Side-chain changes in a nanobody designed against TsaE

Target, the tRNA threonylcarbamoyladenosine biosynthesis protein TsaE from Flavobacteriales: MVSHTFEIASQAELADLAPQIVVALKDSLVLFKGEMGAGKTTLIKSLCKALGVKDEVSSPTFSLVNEYQGAKGEQIFHFDWYRLEDESEAWDMGWEDYLDRGDYLFMEWPEKISTLIPPDFALIEIEVTSAESRIIRLSHHHE

Starting nanobody (VHH), numbered sequentially along the chain: EVQLVESGGGLVQAGGSLRLSCVASGIILLIATMAWYRQPPGNERDWVATISFNSINYADSVKGRFTVSRDNAKNTLYLQMNSLEPEDTATYYCWDEWGNIWGQGTLVTVSS

In silico complex, binder last:
Amino acid sequence: MVSHTFEIASQAELADLAPQIVVALKDSLVLFKGEMGAGKTTLIKSLCKALGVKDEVSSPTFSLVNEYQGAKGEQIFHFDWYRLEDESEAWDMGWEDYLDRGDYLFMEWPEKISTLIPPDFALIEIEVTSAESRIIRLSHHHE
Amino acid sequence: EVQLVESGGGLVQAGGSLRLSCVASGIILLIATMAWYRQPPGNERDWVATISFNSINYADSVKGRFTVSRDNAKNTLYLQMNSLEPEDTATYYCWDEWGNIWGQGTLVTVSS
């Protein structure tokens, strides 16, 4: 399990950080963990921008997933399970089919489908250290 | 197949200590929301504690006496129980909240 630690003093630093995170990713499935308001969606927006996405990036609402395309044709899927009521909803939408299609799967609230998460993934943890500062930890899990 | 297996229960004298283990397979405890519940003989299951990411919450009846911890390398959840009282006698279960998976339970008996 490899670990990278990034410290930021404000959201403004994400533009420079995001390309470094993209280069460090070793898995298409990227899980985001952090408390409400920690900046998971904001970080995902920055990662998408680093990949050349031109569309407005926002958390999915009723669709549970949004699709974007990167500058080199990368298929990017952004899942947000916050409103999920039952794991069967993720199963019924065929979320695993996206694993075969996606160059990047950015997933917020992965604990909502904990029994469905495959063993190989990148994990990004966002720790709030002050009103504006964060610690972002990247690890890779392969078992 | 997702499975949770509790162990470490037994007979202990009041004032004593016990550590329960919950070994998980088929889920990764680091990303799950996990809880400990207990079921006293003849009663319903009572919430004991929840661990979600970096947040741990305890029932008032166990605060200061019980501690939850997680070993990610072993994929194991622990419940350290100190200053045990006869009222703590119960079958203790670990639970994956969102997956709705329960273990089989481990019996703790506290004698006076």

The site joins a hydrophobic patch on the target (Leu31, Ile117, Phe121, Leu123) to a polar helical stretch (Glu111, Lys112, Ser114, Thr115). The binder's CDR1 covers the patch, CDR3 meets the helix, and CDR2 lies against target Lys33, Gly34 and Glu125. All structures and binding outcomes here are computed predictions, not measurements. Each mutant is made from, and compared with, the incumbent, the best design so far.

1. Swapping in I31V and A32V is predicted to leave a far weaker binder. Binder Ile31 rests against target Leu31, Ile117 and Phe121, while binder Ala32 grazes target Lys33, Glu111 and Ser114. The mutant cannot be placed reliably. Valine may underfill the first position or crowd the second.

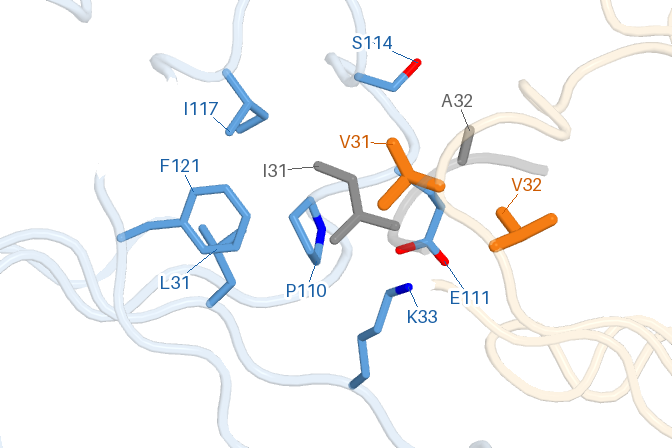
I31V and A32V near target Leu31, Glu111 and Phe121, with old side chains gray, new ones orange and target residues blue. Dashes in these pictures mark polar contacts in a single prediction; the discussion ignores those that don't recur across predictions.

2. For I28Y with T33S, the predicted verdict is a gain. Like isoleucine, binder Tyr28 lies against target Phe121, and it adds a hydrogen bond to the backbone of target Pro119. Binder residue 33 only brushes target Glu111 before and after, while binder Ile31 gains contact with target Leu123. Tyrosine seems the likelier contributor, though neither change is isolated. Both are carried forward.

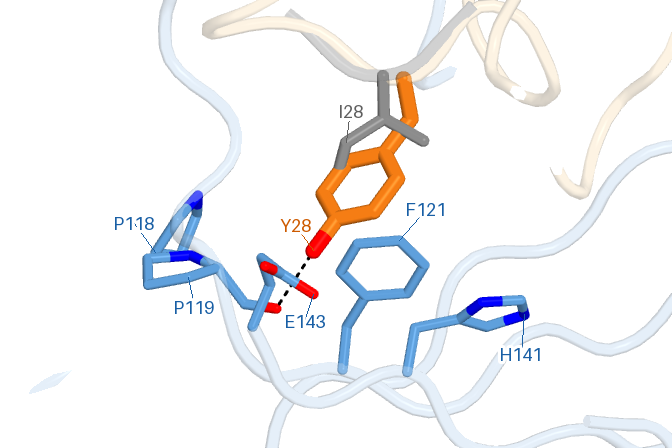
I28Y beside target Pro119, Phe121 and His141.

3. With L30R, modelled binding drops. Binder Leu30 contacts target Leu123 and makes a backbone hydrogen bond to target Lys33. Arginine lacks that bond but, on the target, retains Leu123, forms a salt bridge with Glu125 and hydrogen-bonds to Ser139 and His141. These additions may not repay the cost of desolvating and ordering a long, charged side chain. Leucine stays.

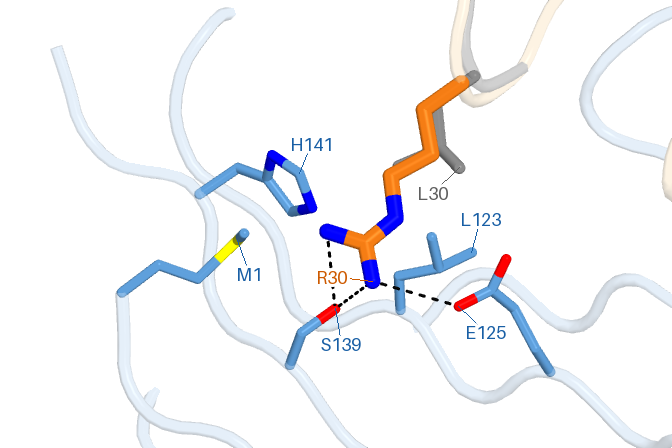
L30R among target Leu123, Glu125, Ser139 and His141.

4. Swapping in Y28F and I101Q is expected to weaken binding greatly. Phenylalanine lacks the hydroxyl that bonds to target Pro119, and glutamine makes a marginal contact with target Thr115 more polar. No dependable binding mode emerges, and the loss cannot be assigned to either change. Neither is kept.

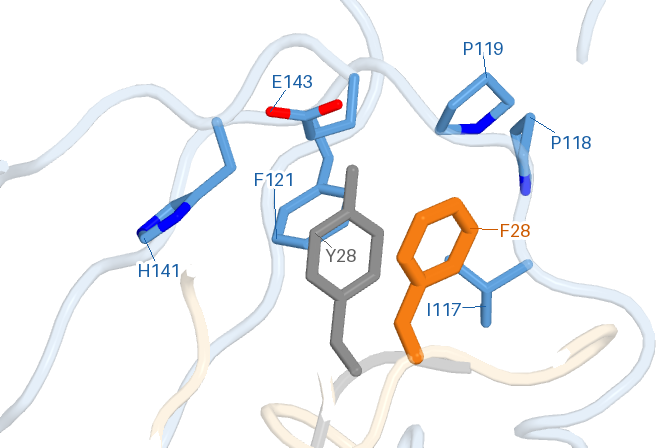
Y28F beside target Ile117, Pro119 and Phe121.

5. For L30P, the computed verdict is a large loss. The binder adopts a different pose, in which proline has no stable contact to replace those of leucine with target Lys33 and Leu123. Proline restricts the backbone and has no amide hydrogen, so it may distort CDR1. The incumbent stands.

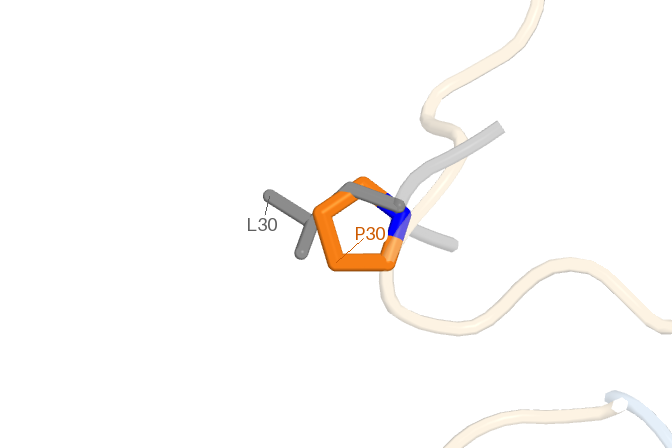
L30P, with the old binder laid onto the new pose and no target residue near enough to draw.

6. With I101K, predicted binding drops sharply. Binder Ile101 only grazes target Thr115; lysine finds no lasting partner, and binder Ile31 loses contact with target Leu123. So small a direct contact hardly explains the loss, suggesting that isoleucine supports the binder's loops. It is retained.

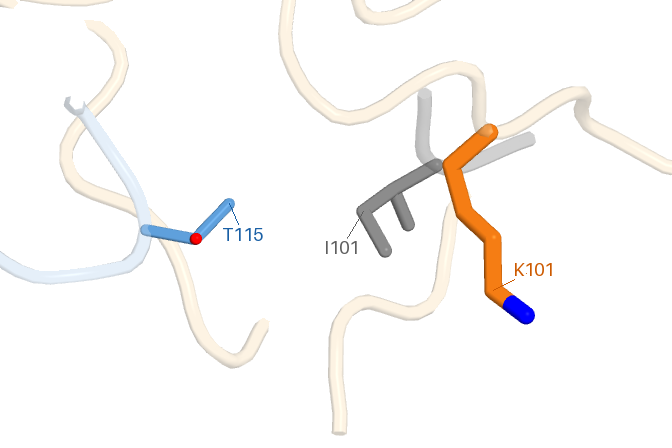
I101K beside target Thr115.

7. Introducing A32N and W98D is predicted to leave a much weaker binder. Binder Trp98 lies against target Glu85, Glu111 and Lys112, and binder Ala32 sits at the edge of the same helix. The mutant has no reliable pose and is discarded. Aspartate removes a broad ring and brings negative charge near glutamates, a plausible penalty, although asparagine may also crowd the interface.

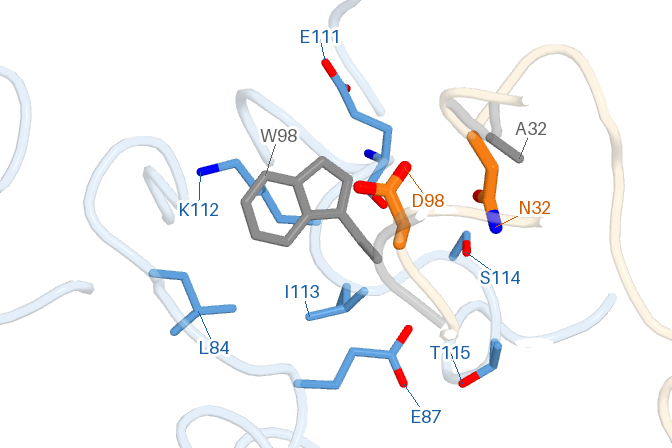
W98D and A32N laid onto the earlier pose, near target Glu87, Glu111, Lys112 and Ser114.

8. For Y28S, the modelled verdict is a large loss. Serine is probably too short to reproduce either tyrosine's packing against target Phe121 or its bond to target Pro119, and no convincing complex is found. This single change argues for a large side chain here, and tyrosine stays.

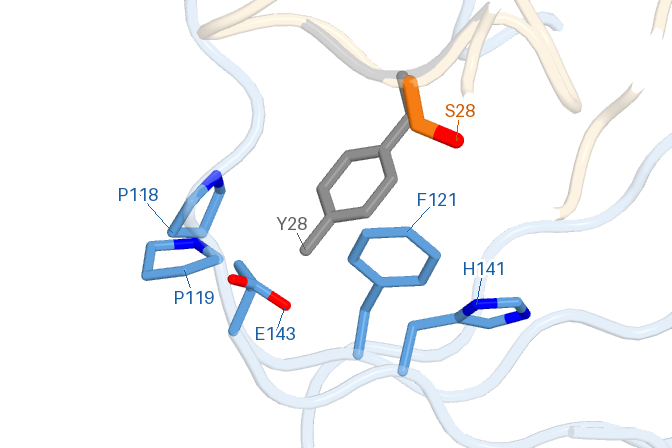
Y28S laid onto the earlier pose, near target Pro119 and Phe121.

9. With I31F and G99D, predicted binding falls steeply. Binder Ile31 nestles among target Leu31, Pro110, Phe121 and Leu123, while binder Gly99 skims target Glu87, Ser114 and Thr115. Phenylalanine may overfill its pocket, or aspartate may repel the glutamate, but the mutant's placement is too uncertain to tell. Both changes are dropped.

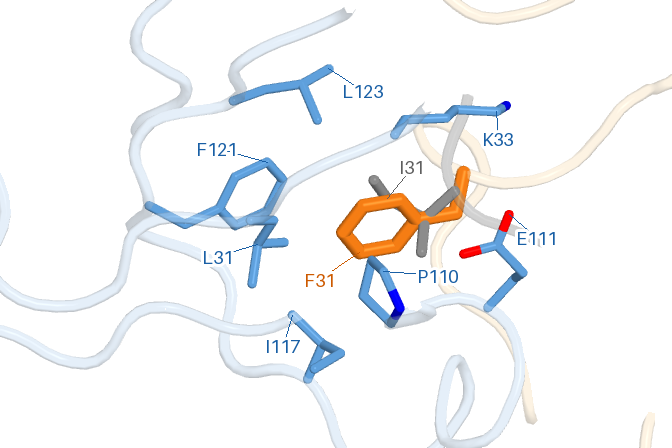
I31F among target Leu31, Pro110, Phe121 and Leu123.

10. Swapping in Y28F and W98T is expected to give a far weaker binder. The hydroxyl that bonds to target Pro119 disappears, as does the ring covering target Glu111 and Lys112, and no trustworthy pose remains. Because Y28F again has a companion, its own cost is unknown. The incumbent is unchanged.

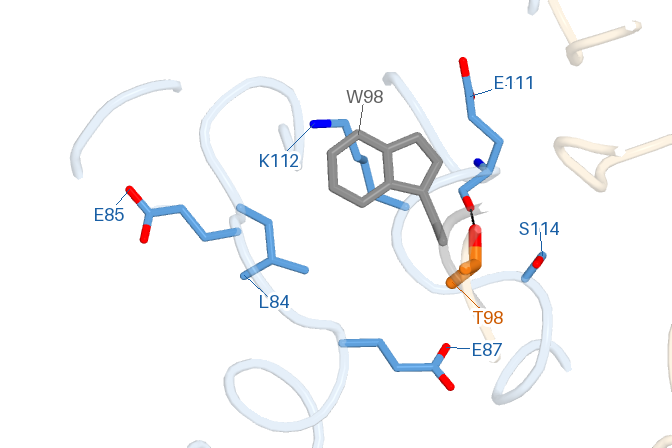
W98T beside target Glu85, Glu111 and Lys112.

11. For G99L, the predicted verdict is a large loss. Glycine lies close to target Glu87, Ser114 and Thr115, and the leucine mutant cannot be positioned with confidence. Limited room, or a CDR3 backbone shape that favors glycine, could account for this. Glycine remains.

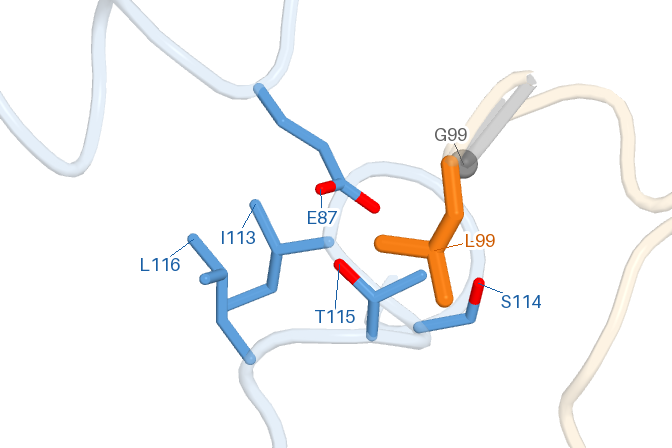
G99L laid onto the earlier pose, near target Glu87, Ser114 and Thr115.

12. With G26R, modelled binding rises. Glycine has no consistent target contact, and arginine merely brushes target Thr115. Nearby, binder Tyr28 gains packing against target Ile117 and loses its hydrogen bond to target Pro119. The benefit may therefore be indirect, through a resettling of CDR1, and that bond appears dispensable. This mutant becomes the incumbent.

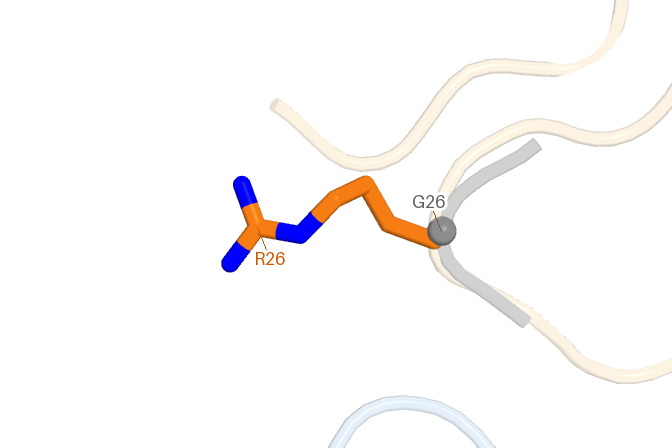
G26R, with no target residue near enough to draw.

13. Swapping in L30S and W98Y is predicted to give a stronger binder. Serine trades leucine's packing against target Leu123 and His141 for glancing contacts, while binder Tyr98 preserves the aromatic contact with target Glu111 and Lys112. Binder Tyr28 now reaches target His141, perhaps using space that leucine vacates. The two contributions cannot be separated, and both changes are carried forward.

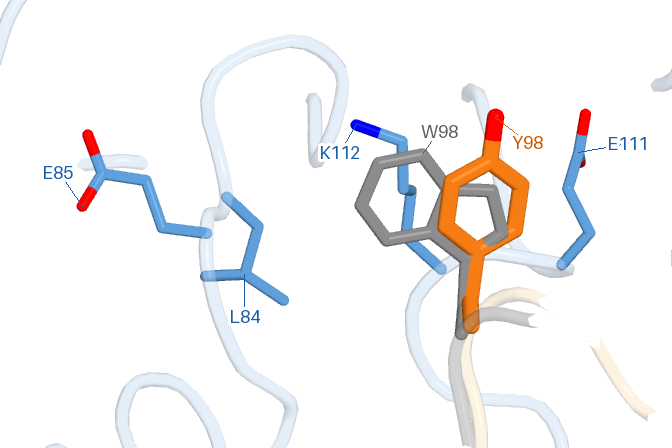
W98Y beside target Glu85, Glu111 and Lys112.

14. For Y28L, the computed verdict is a large loss. The incumbent's tyrosine spans target Ile117, Pro119, Phe121 and His141, whereas leucine yields no reliable complex. Hydrophobicity alone seems insufficient, and the ring's reach and flat face probably matter. Tyrosine is kept.

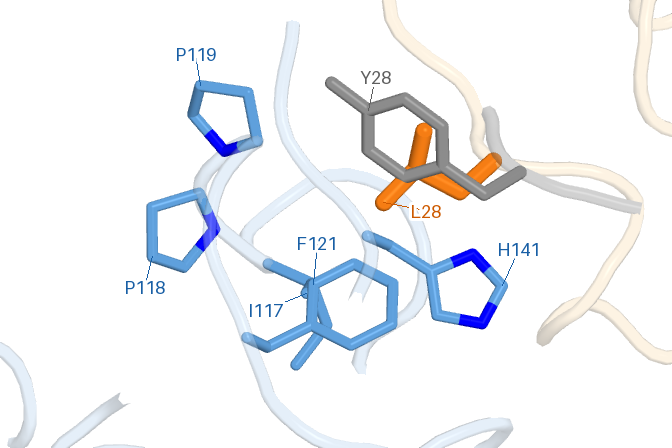
Y28L among target Ile117, Pro119, Phe121 and His141.

15. With G99V, predicted binding drops. Valine presses against target Glu87, Ile113 and Thr115, where glycine makes only light contact with the surface. The added packing brings no net benefit, consistent with the crowding or backbone strain inferred for leucine, though the loss is smaller. The incumbent stands.

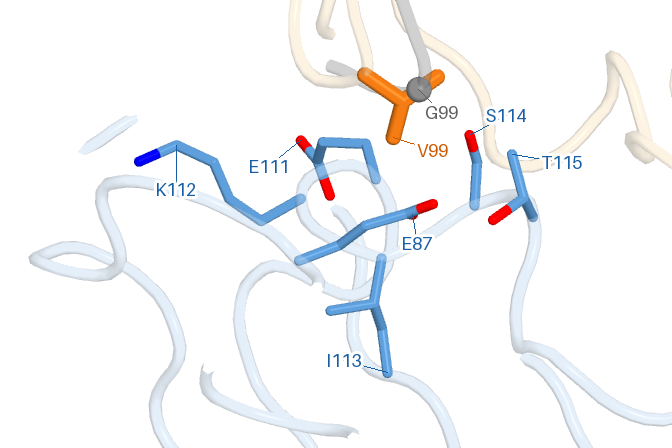
G99V beside target Glu87, Ile113 and Thr115.

16. Introducing I31W and F53P is expected to leave a far weaker binder. Tryptophan is probably too large for the pocket that binder Ile31 fills, and proline removes the ring lying across target Lys33, Gly34, Glu125 and Ile126. No credible pose is obtained. Either change could be responsible, and neither is kept.

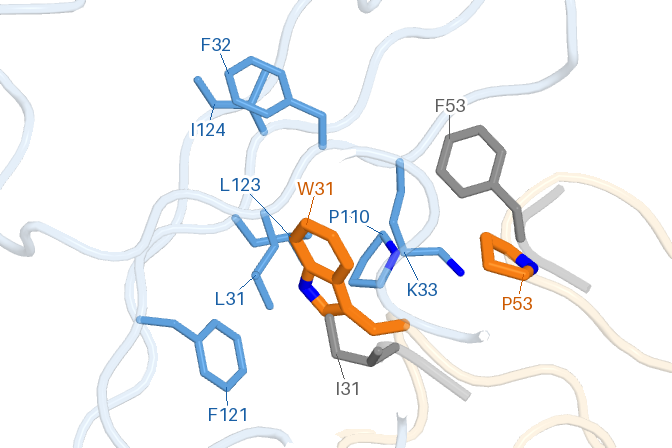
I31W and F53P laid onto the earlier pose, near target Leu31, Lys33, Phe121 and Leu123.

The best design is mutant 13, which carries G26R, I28Y, L30S, T33S and W98Y. It is predicted to bind far better than the start, with moderate confidence in its modelled interface.

Final sequence: EVQLVESGGGLVQAGGSLRLSCVASRIYLSIASMAWYRQPPGNERDWVATISFNSINYADSVKGRFTVSRDNAKNTLYLQMNSLEPEDTATYYCWDEYGNIWGQGTLVTVSS

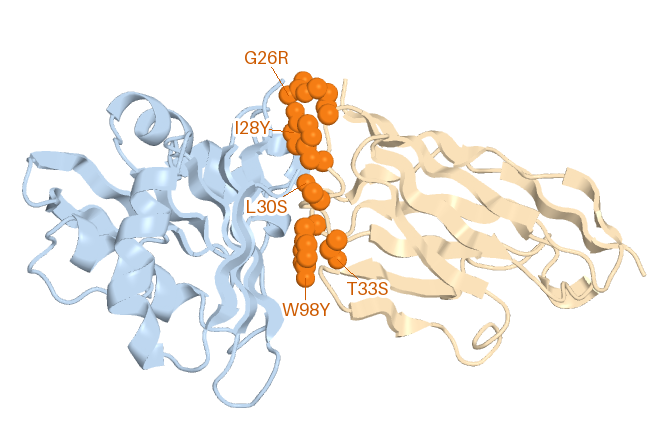
The final complex, with the target pale blue, the binder pale orange and side chains that differ from the start as orange spheres.

The predictions favor a binder that covers the hydrophobic patch with two CDR1 side chains: tyrosine at 28, across target Ile117, Pro119, Phe121 and His141, and isoleucine at 31, among target Leu31, Pro110, Phe121 and Leu123, with its backbone bonded to target Lys33. Binder Phe53 extends this surface toward target Glu125. Along the helix, an aromatic residue at binder position 98 meets target Glu111 and Lys112, binder Asp96 hydrogen-bonds to target Ser114, and binder Val2 and Ile27 rest against target Thr115.

Around this core, the favored binder has arginine at 26, serine at 30, glycine at 99 and isoleucine at 101. The predictions disfavor serine or leucine at 28, proline or arginine at 30, added bulk at 99 and lysine at 101. Resizing residue 31 or removing the ring at 53 or 98 also looks unfavorable, although that evidence comes only from paired changes. Overall, well-fitted packing appears to matter more at this site than additional polar bonds.